# Reading a Nanobody Interface, Mutation by Mutation

The target is a glycosyltransferase family 8 protein from Brachyspira pulli (the sequence may be one domain of it), and the binder is a nanobody; each chain is numbered sequentially.

Target sequence: MIEMNICLACDNNYAKYMGTAIASILKNSLEDEKIIFHLIDGGITKENKEKILSLKSIKECEIKFYTPDIEMYNEWFEKATFKGYLSPAMYYRLSISTLIPNVDTILYLDSDIVVTGSLKELFLMDIENYYAIVVEHPKSLVGNIADKYFCSGFLLINNKLWKESNIEKQFNEYFNNNYKTIMGDQDILNGVLKDKVKFLDEKWSFFAEKSYHYEEPDLNNAIIIQYPGSEKPMGED

Starting nanobody sequence: QVQLQESGGGLVQPGGSLRLSCAASGTTIRYHLMGWYRQAPGKERELVASINSKGVTGYAESVEGRFTISRDNVKNTLYLQMNSLKPEDTAMYYCRDGNTGSWGQGTQVTVSS

Predicted starting complex, target first:
Amino acid sequence: MIEMNICLACDNNYAKYMGTAIASILKNSLEDEKIIFHLIDGGITKENKEKILSLKSIKECEIKFYTPDIEMYNEWFEKATFKGYLSPAMYYRLSISTLIPNVDTILYLDSDIVVTGSLKELFLMDIENYYAIVVEHPKSLVGNIADKYFCSGFLLINNKLWKESNIEKQFNEYFNNNYKTIMGDQDILNGVLKDKVKFLDEKWSFFAEKSYHYEEPDLNNAIIIQYPGSEKPMGED
Amino acid sequence: QVQLQESGGGLVQPGGSLRLSCAASGTTIRYHLMGWYRQAPGKERELVASINSKGVTGYAESVEGRFTISRDNVKNTLYLQMNSLKPEDTAMYYCRDGNTGSWGQGTQVTVSS
């Protein structure tokens, strides 16, 4: 049995997307995968939590809910110049080492994704000398923050190292020094984790939207498909 | 290759107007989080205006009511309409794609009599 700790986060508006993501993970899981979901709860209703819990009927798994510091991240959202279409929930992944301290390796995924294959390979990877294993954001160019710029929607986290280094303090300091400049959690993660990450092939975080690709995207080899923006599959996969 | 190319900067009198353009190539910005930043000499770069995939805009307090960010999806171009310009608006203005992390090279805006 390979233990697989998977974290997603959302407010109630994204709860149905989170449910679809969980369902796709379970449908594509193997018999030797022991899956534990760690869900950061930004105000998910009881009705939607019951729907999420019902997904255990697809395959036996554990589902745990965690409450983030909602007031703090609401203050961050209001203080930062950038608001975007995002909500304060975008910052919840920054609290994983505090909220989920007893897990050494944890995979964070955005709630608006679809999984098309087994995630087992990710949990067999050597992460010892990296703070995270990530995927480069499509069509990214080297910017002011880092040599490569990674997507915050896929993070294979060395949670032991995040905890030992008190990474959350570093995220807080980065925010306090840069709140007029950052565009959300992705800038914070790229800034703090500069030179501390290993990059994987895009199949682990493949963007479906055409604007991210030079040519028409080919989804056949993708294992995790990202659906940023407003156009998403309705409750499938 | 993604490129963001700013234009439309220049010298203008206080109270004047300018329209900055950021032409994108190598990517389609229609659904991207886009922003205009500025950096005055000796100051930190700051976000001035943003527009998300749904067309929702945001502005720094110092420019709200005077600046308007917009996007032309046919031309794949981001705009910043700057009205009622003040000497304090003098800066290098940069276009940024918040999804890819990409920056443009900047265009200078100088507000002086």

Every structure and every binding outcome here is a computer prediction made from modeled complexes, not a laboratory measurement.

## Trial 1: Y31N/S53R

What happens when one CDR1 side chain shrinks and one in CDR2 grows? In the starting design, the baseline, Tyr31 packs on the target's Glu209 and hydrogen-bonds to Glu231. Ser53 lightly touches the target's Tyr85 and Gly229.

Result: Predicted binding is essentially unchanged, and the baseline stays. Asn31 keeps Glu209, now with a hydrogen bond, but loses Glu231, while Arg53 packs on Gly229. The gains and losses perhaps roughly cancel.

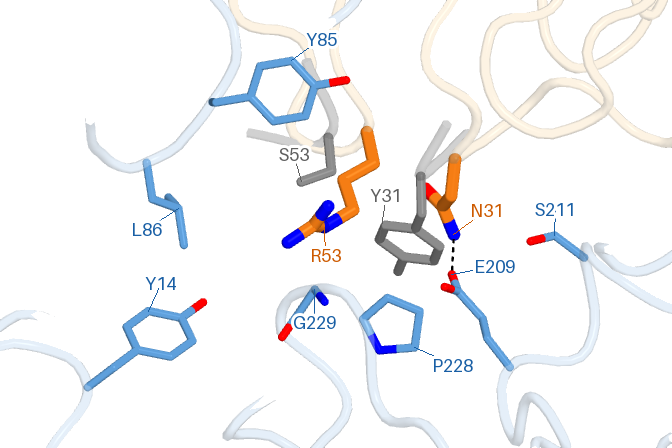
Close-up of Y31N/S53R, with old side chains in gray, new ones in orange and target residues, including Tyr85, Glu209 and Gly229, in blue. In every panel, a dashed line is a polar contact in that particular model; a bond that most other predictions lack is treated as absent in the text.

## Trial 2: S50R/S102A

Can CDR2 take a long, charged side chain while CDR3 gives up a hydroxyl? Ser50 sits lightly against the target's Phe82. Ser102 makes slight contact with Lys139 and Leu141 of a target loop.

Result: The pair scores far below the baseline, which is kept. The model no longer places the binder with confidence, so there are no new contacts to read. A large, charged arginine may fit poorly beside oily Phe82, but the trial does not separate the two mutations.

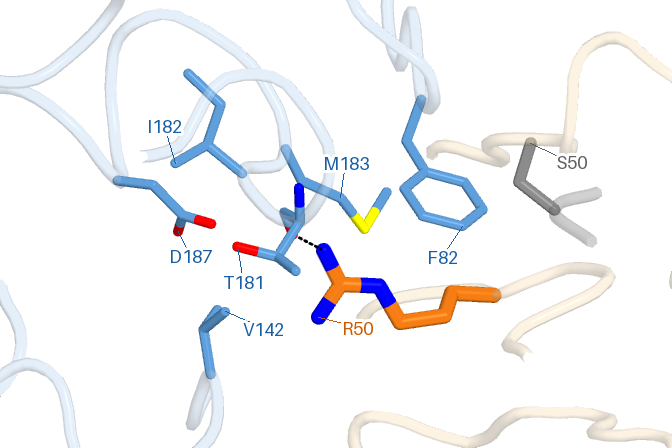
Close-up of S50R, with target residues including Phe82, Met183 and Asp187.

## Trial 3: G26A/G101Y

Do two glycines matter for being small? Gly26, in CDR1, makes a backbone hydrogen bond to the target's Lys139. Gly101, in CDR3, grazes Gly143 and Tyr149.

Result: Computed binding goes down sharply, and neither mutation is carried forward. Again the binder has no trustworthy placement. Added bulk at one or both sites may be hard to accommodate, and tyrosine adds far more than alanine.

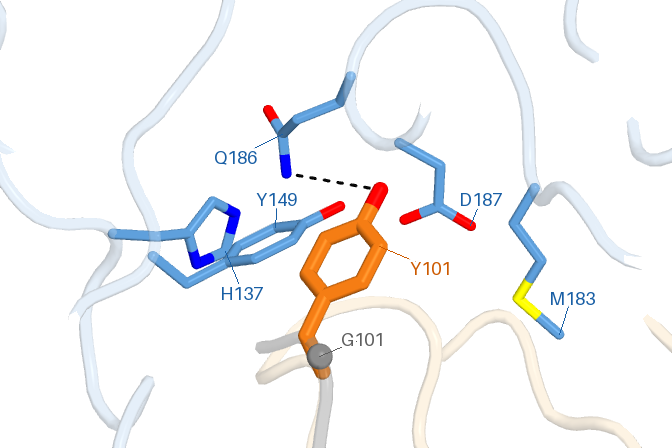
Close-up of G101Y, with target residues including His137, Tyr149 and Asp187.

## Trial 4: T27Y/Y31W

What if CDR1 becomes more aromatic? Thr27 uses its side chain to hydrogen-bond to the backbone of the target's Ser211. Tyr31 still packs on Glu209 and hydrogen-bonds to Glu231.

Result: Predicted binding is stronger, and both mutations join the baseline. Yet the listed contacts do not show why: Tyr27 only brushes Ser211, and Trp31 packs on Glu209 without the bond to Glu231. Larger aromatic surfaces may help, though neither mutation can be credited alone.

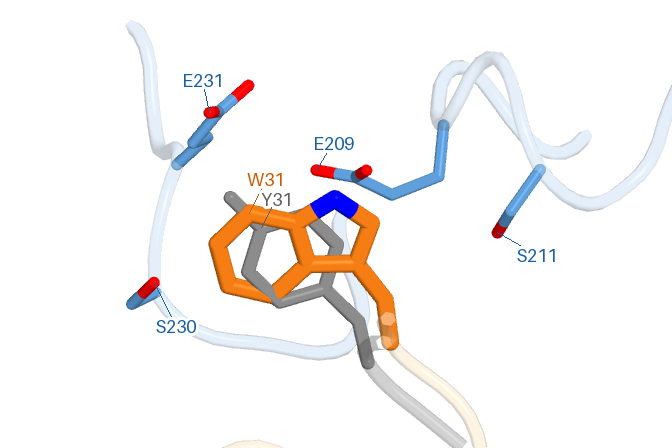
Close-up of Y31W, with target residues Glu209, Ser211, Ser230 and Glu231.

## Trial 5: H32N/V56K

Can asparagine stand in for histidine in CDR1, while CDR2 gains a charge? His32 hydrogen-bonds to the target's Ser211 and packs on Tyr212, both on one helix. Val56 has no steady target contact.

Result: The variant scores level with the baseline, which does not change. Asn32 hydrogen-bonds to Tyr212 and packs on it, while Lys56 lightly meets Lys83, Gly84 and Leu86. The binder's Asn99 stops packing on Tyr212. One polar contact seems to replace another.

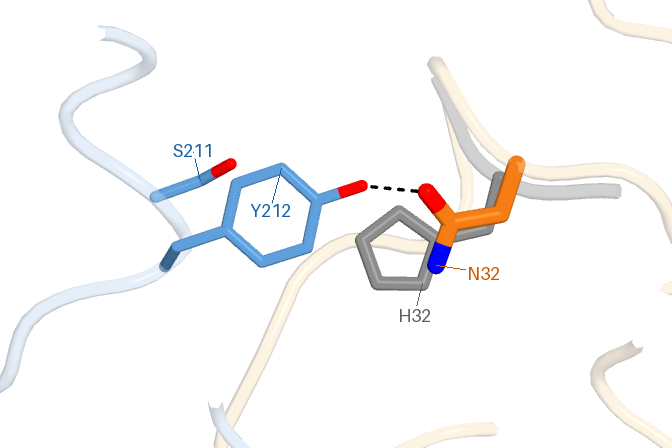
Close-up of H32N, with target residues Ser211 and Tyr212.

## Trial 6: Y59N/R96Y

How much rests on a single charge pair? Arg96, in CDR3, forms a salt bridge with Asp187 on a target helix. Tyr59, in CDR2, lightly touches Thr81.

Result: Predicted binding is far weaker, so the baseline stands. No confident placement survives. Tyrosine carries no positive charge to pair with Asp187, which is a likely part of the cause, although Y59N may contribute.

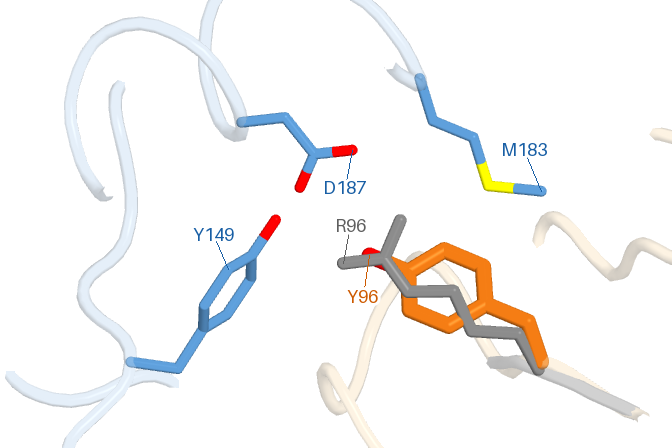
Close-up of R96Y, the variant laid onto the earlier design's pose, with target residues Tyr149, Met183 and Asp187.

## Trial 7: R96Y/G101A

Does R96Y fare differently with a different partner? Arg96 again starts from its salt bridge with Asp187, and Gly101 from a light touch on Tyr149.

Result: This pair also scores far below the baseline and is dropped. Here the binder shifts: Tyr96 only grazes His137, and Ala101 packs on His137 and Pro138. Trp31 trades Glu209 for Ser230, while Val2 and Thr28 lose their packing on Lys139 and Ser211. Loss of the charge pair is again a plausible reason.

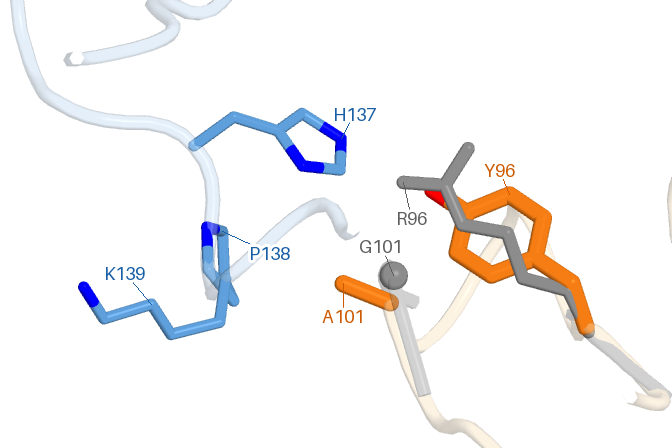
Close-up of R96Y/G101A, the old binder laid onto the new pose, with target residues His137, Pro138 and Lys139.

## Trial 8: S53D/G58D

What could two acidic side chains do in CDR2? Ser53 barely meets the target's Tyr85 and Gly229, and Gly58 has no steady contact. Lys83 lies in a target loop nearby.

Result: Computed binding goes up, and both mutations enter the baseline. Asp58 packs on Phe82 and Lys83, and its side chain hydrogen-bonds to the backbone of Lys83 and Gly84. Asp53 only grazes Gly229 and Ser230. Asp58's negative charge plausibly suits Lys83, but the pair was tested together.

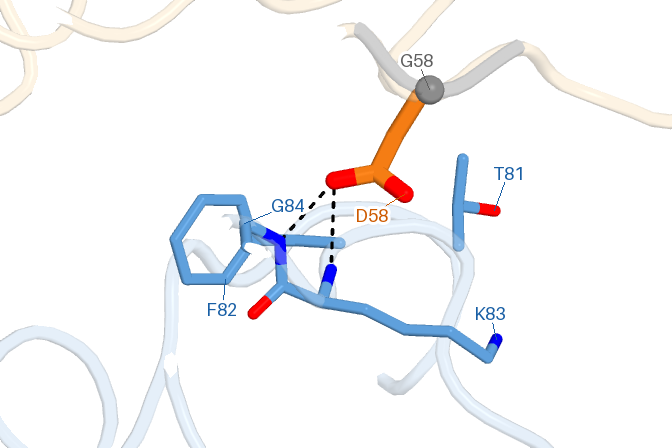
Close-up of G58D, with target residues Thr81, Phe82, Lys83 and Gly84.

## Trial 9: Y59W/G101R

Is there room for more bulk in CDR2 and CDR3 at once? Tyr59 has a light contact with the target's Thr81, and Gly101 has one with Tyr149.

Result: Predicted binding is reduced by a large margin, and the baseline is retained. The model finds no dependable placement. Arginine's size at position 101 may be a problem, but Y59W could equally be involved.

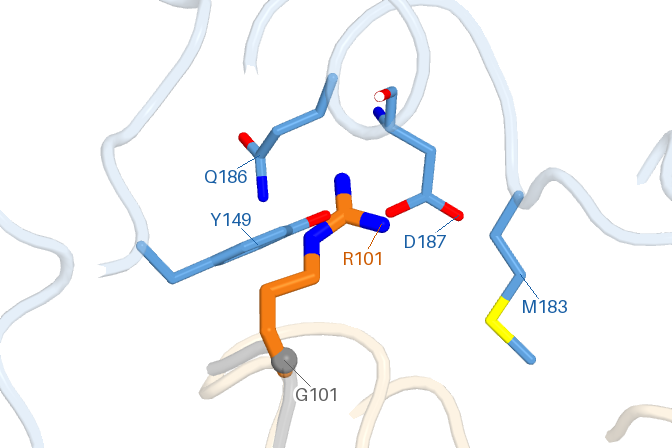
Close-up of G101R, the variant laid onto the earlier design's pose, with target residues including Tyr149, Gln186 and Asp187.

## Trial 10: V56K/N99F

Can an aromatic ring replace a polar hub in CDR3? Asn99 makes backbone hydrogen bonds to the target's His137 and Gln186, and its side chain bonds to Tyr212. Val56 now packs on Gly84.

Result: Predicted binding is about the same, so the baseline stays. Phe99 keeps the backbone bond to His137 but loses those to Gln186 and Tyr212, packing instead on Leu141 and Tyr212. Lys56 packs on Gly84 and Tyr85. Oily and aromatic contacts may offset the lost polar ones.

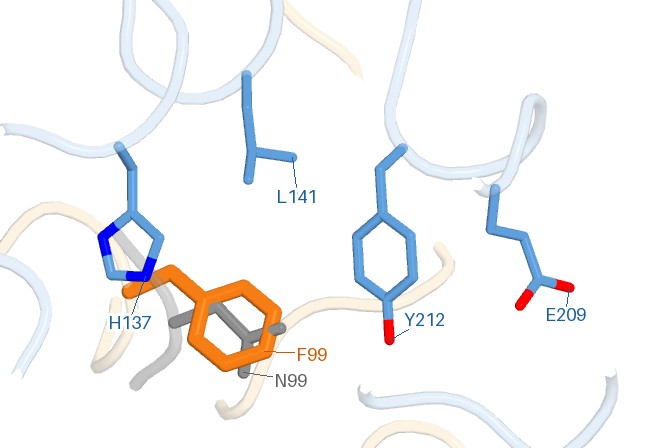
Close-up of N99F, with target residues His137, Leu141, Glu209 and Tyr212.

## Trial 11: G101S/S102N

What do small polar changes do at the CDR3 tip? Gly101 lightly touches Tyr149, and Ser102 lightly touches Leu141.

Result: The variant scores above the baseline and replaces it. Ser101 now packs on Tyr149. Asn102 packs on Leu141, and its side chain hydrogen-bonds to the backbone of Lys139 and Leu141. Asn99 also regains packing on Tyr212, though Val2 loses Lys139. Asparagine's longer polar side chain probably helps, but Ser101 may share the credit.

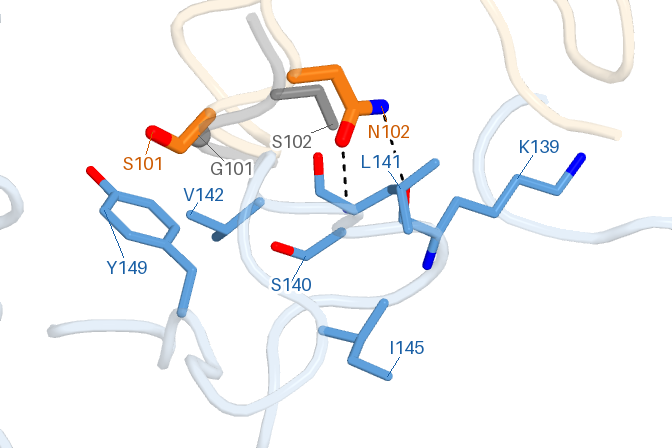
Close-up of G101S/S102N, with target residues including Lys139, Leu141 and Tyr149.

## Trial 12: L33K/V56K

Will an oily CDR1 contact accept a charge? Leu33 packs on the target's Phe82 and Met183. Val56 just touches Gly84.

Result: Computed binding goes down, and by a lot; the baseline remains. The binder is no longer placed with confidence. V56K left predictions level in two earlier pairings, so suspicion falls on L33K: a charged lysine suits Phe82 and Met183 poorly.

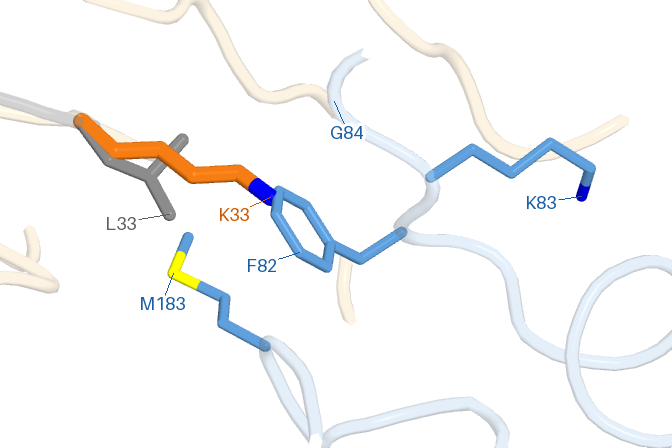
Close-up of L33K, the variant laid onto the earlier design's pose, with target residues Phe82, Lys83, Gly84 and Met183.

## Trial 13: Y27T/N102S

What if two earlier changes are reversed? Tyr27 now packs on the target's Lys139. Asn102 packs on Leu141 and holds the backbone of Lys139 and Leu141.

Result: Predicted binding is much weaker, and the baseline keeps both residues. No reliable placement is left. The smaller side chains probably give up contact around Lys139, though the loss cannot be divided between them.

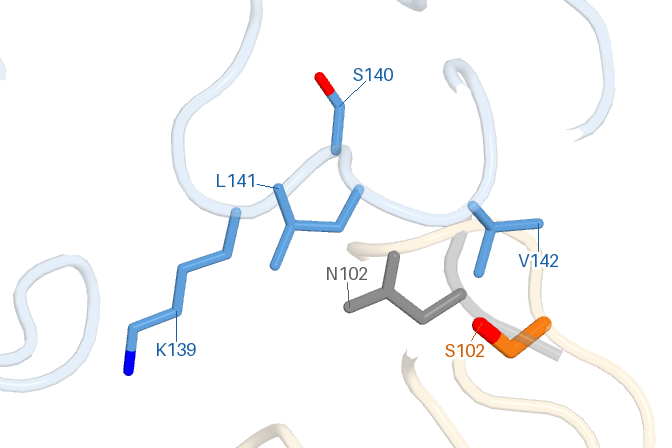
Close-up of N102S, with target residues Lys139, Ser140, Leu141 and Val142.

## Trial 14: T28S/D58R

What follows when the charge at position 58 is flipped? Asp58 packs on Phe82 and Lys83 and bonds to the backbone of Lys83 and Gly84. Thr28, in CDR1, lightly touches Ser211.

Result: The variant falls far below the baseline and is not kept. Arg58 merely grazes Lys83 and Gly84, even as Ser28 gains packing and a backbone-to-backbone hydrogen bond with Ser211. Framework residues Arg45 and Leu47 lose their hydrogen bonds to Thr181 and Lys180. Two positive charges, Arg58 and Lys83, would be expected to repel.

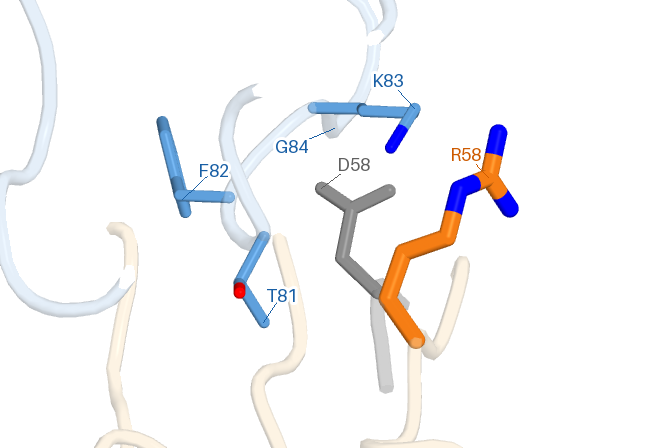
Close-up of D58R, with target residues Thr81, Phe82, Lys83 and Gly84.

## Trial 15: W31R/S101M

Would a positive charge suit a patch containing two glutamates? Trp31 lightly touches the target's Glu209, Ser211 and Glu231. Ser101 packs on Tyr149.

Result: Predicted binding is greatly reduced, leaving the baseline in place. The binder loses its confident placement. Arginine's charge should suit the glutamates, so simple charge matching does not explain this result, and the contribution of S101M is unknown.

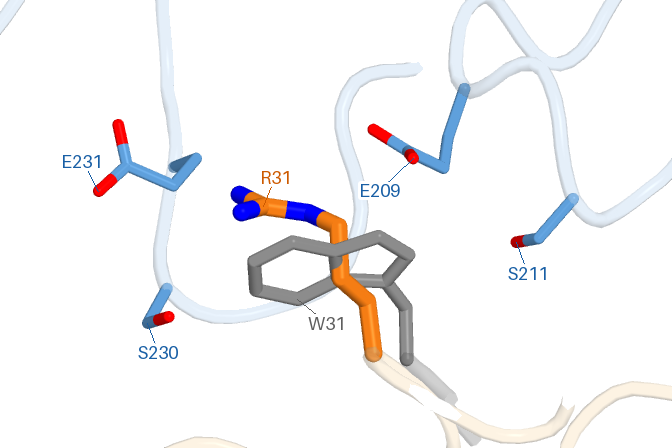
Close-up of W31R, with target residues Glu209, Ser211, Ser230 and Glu231.

## Trial 16: Y27T/V56K

How does Y27T behave beside a different partner? Tyr27 packs on Lys139, and Val56 lightly touches Gly84.

Result: The pair scores far below the baseline, which stands. Thr27 has no steady target contact, although Lys56 packs on Gly84 and Tyr85. His32 loses packing on Tyr212, Asp53 its hydrogen bond to Ser230, and Asn99 its backbone bond to Gln186. Since V56K was tolerated twice before, the loss of Tyr27's larger surface is the likelier cause.

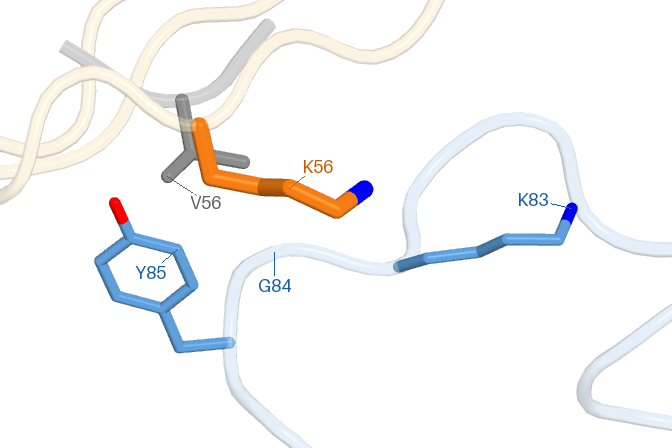
Close-up of V56K, with target residues Lys83, Gly84 and Tyr85.

## The overall best design

The best design is the baseline set in trial 11, carrying T27Y, Y31W, S53D, G58D, G101S and S102N. Its predicted binding is far stronger than that of the starting design.

Final nanobody sequence: QVQLQESGGGLVQPGGSLRLSCAASGYTIRWHLMGWYRQAPGKERELVASINDKGVTDYAESVEGRFTISRDNVKNTLYLQMNSLKPEDTAMYYCRDGNTSNWGQGTQVTVSS

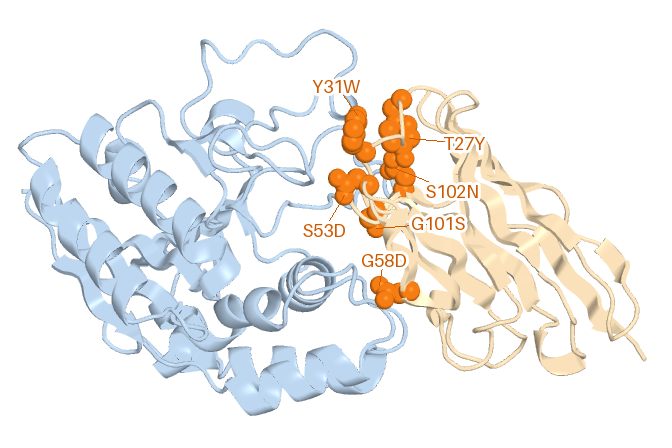
The whole final complex, with the target in pale blue, the binder in pale orange and the side chains that differ from the start as orange spheres.

## What this target wants from a binder

The predictions favor a positive charge at position 96, facing Asp187: both trials of R96Y fare far worse. They favor an oily side chain at position 33, against Phe82 and Met183. At position 58 they favor aspartate beside Lys83, and arginine there looks unsuitable.

In CDR3, asparagine at 102 appears valuable for holding the backbone of Lys139 and Leu141. Position 101 seems to prefer something small and polar; tyrosine, arginine and methionine all appear in failing pairs, but never alone. In CDR1, tyrosine at 27 looks worth keeping once the other changes are present. Tryptophan at 31 belongs to a favored pair, but its own share is unclear.

Some positions look forgiving: 32 accepts asparagine, 99 accepts phenylalanine, and 56 accepts lysine in two of its four pairings. Position 53 tolerates arginine, while its aspartate arrived with G58D and cannot be judged alone. Framework residues Tyr37, Arg45 and Leu47 also line the interface, but were never mutated.

The predictions advise against burying charge near Phe82 and Met183, or giving up the partner of Asp187.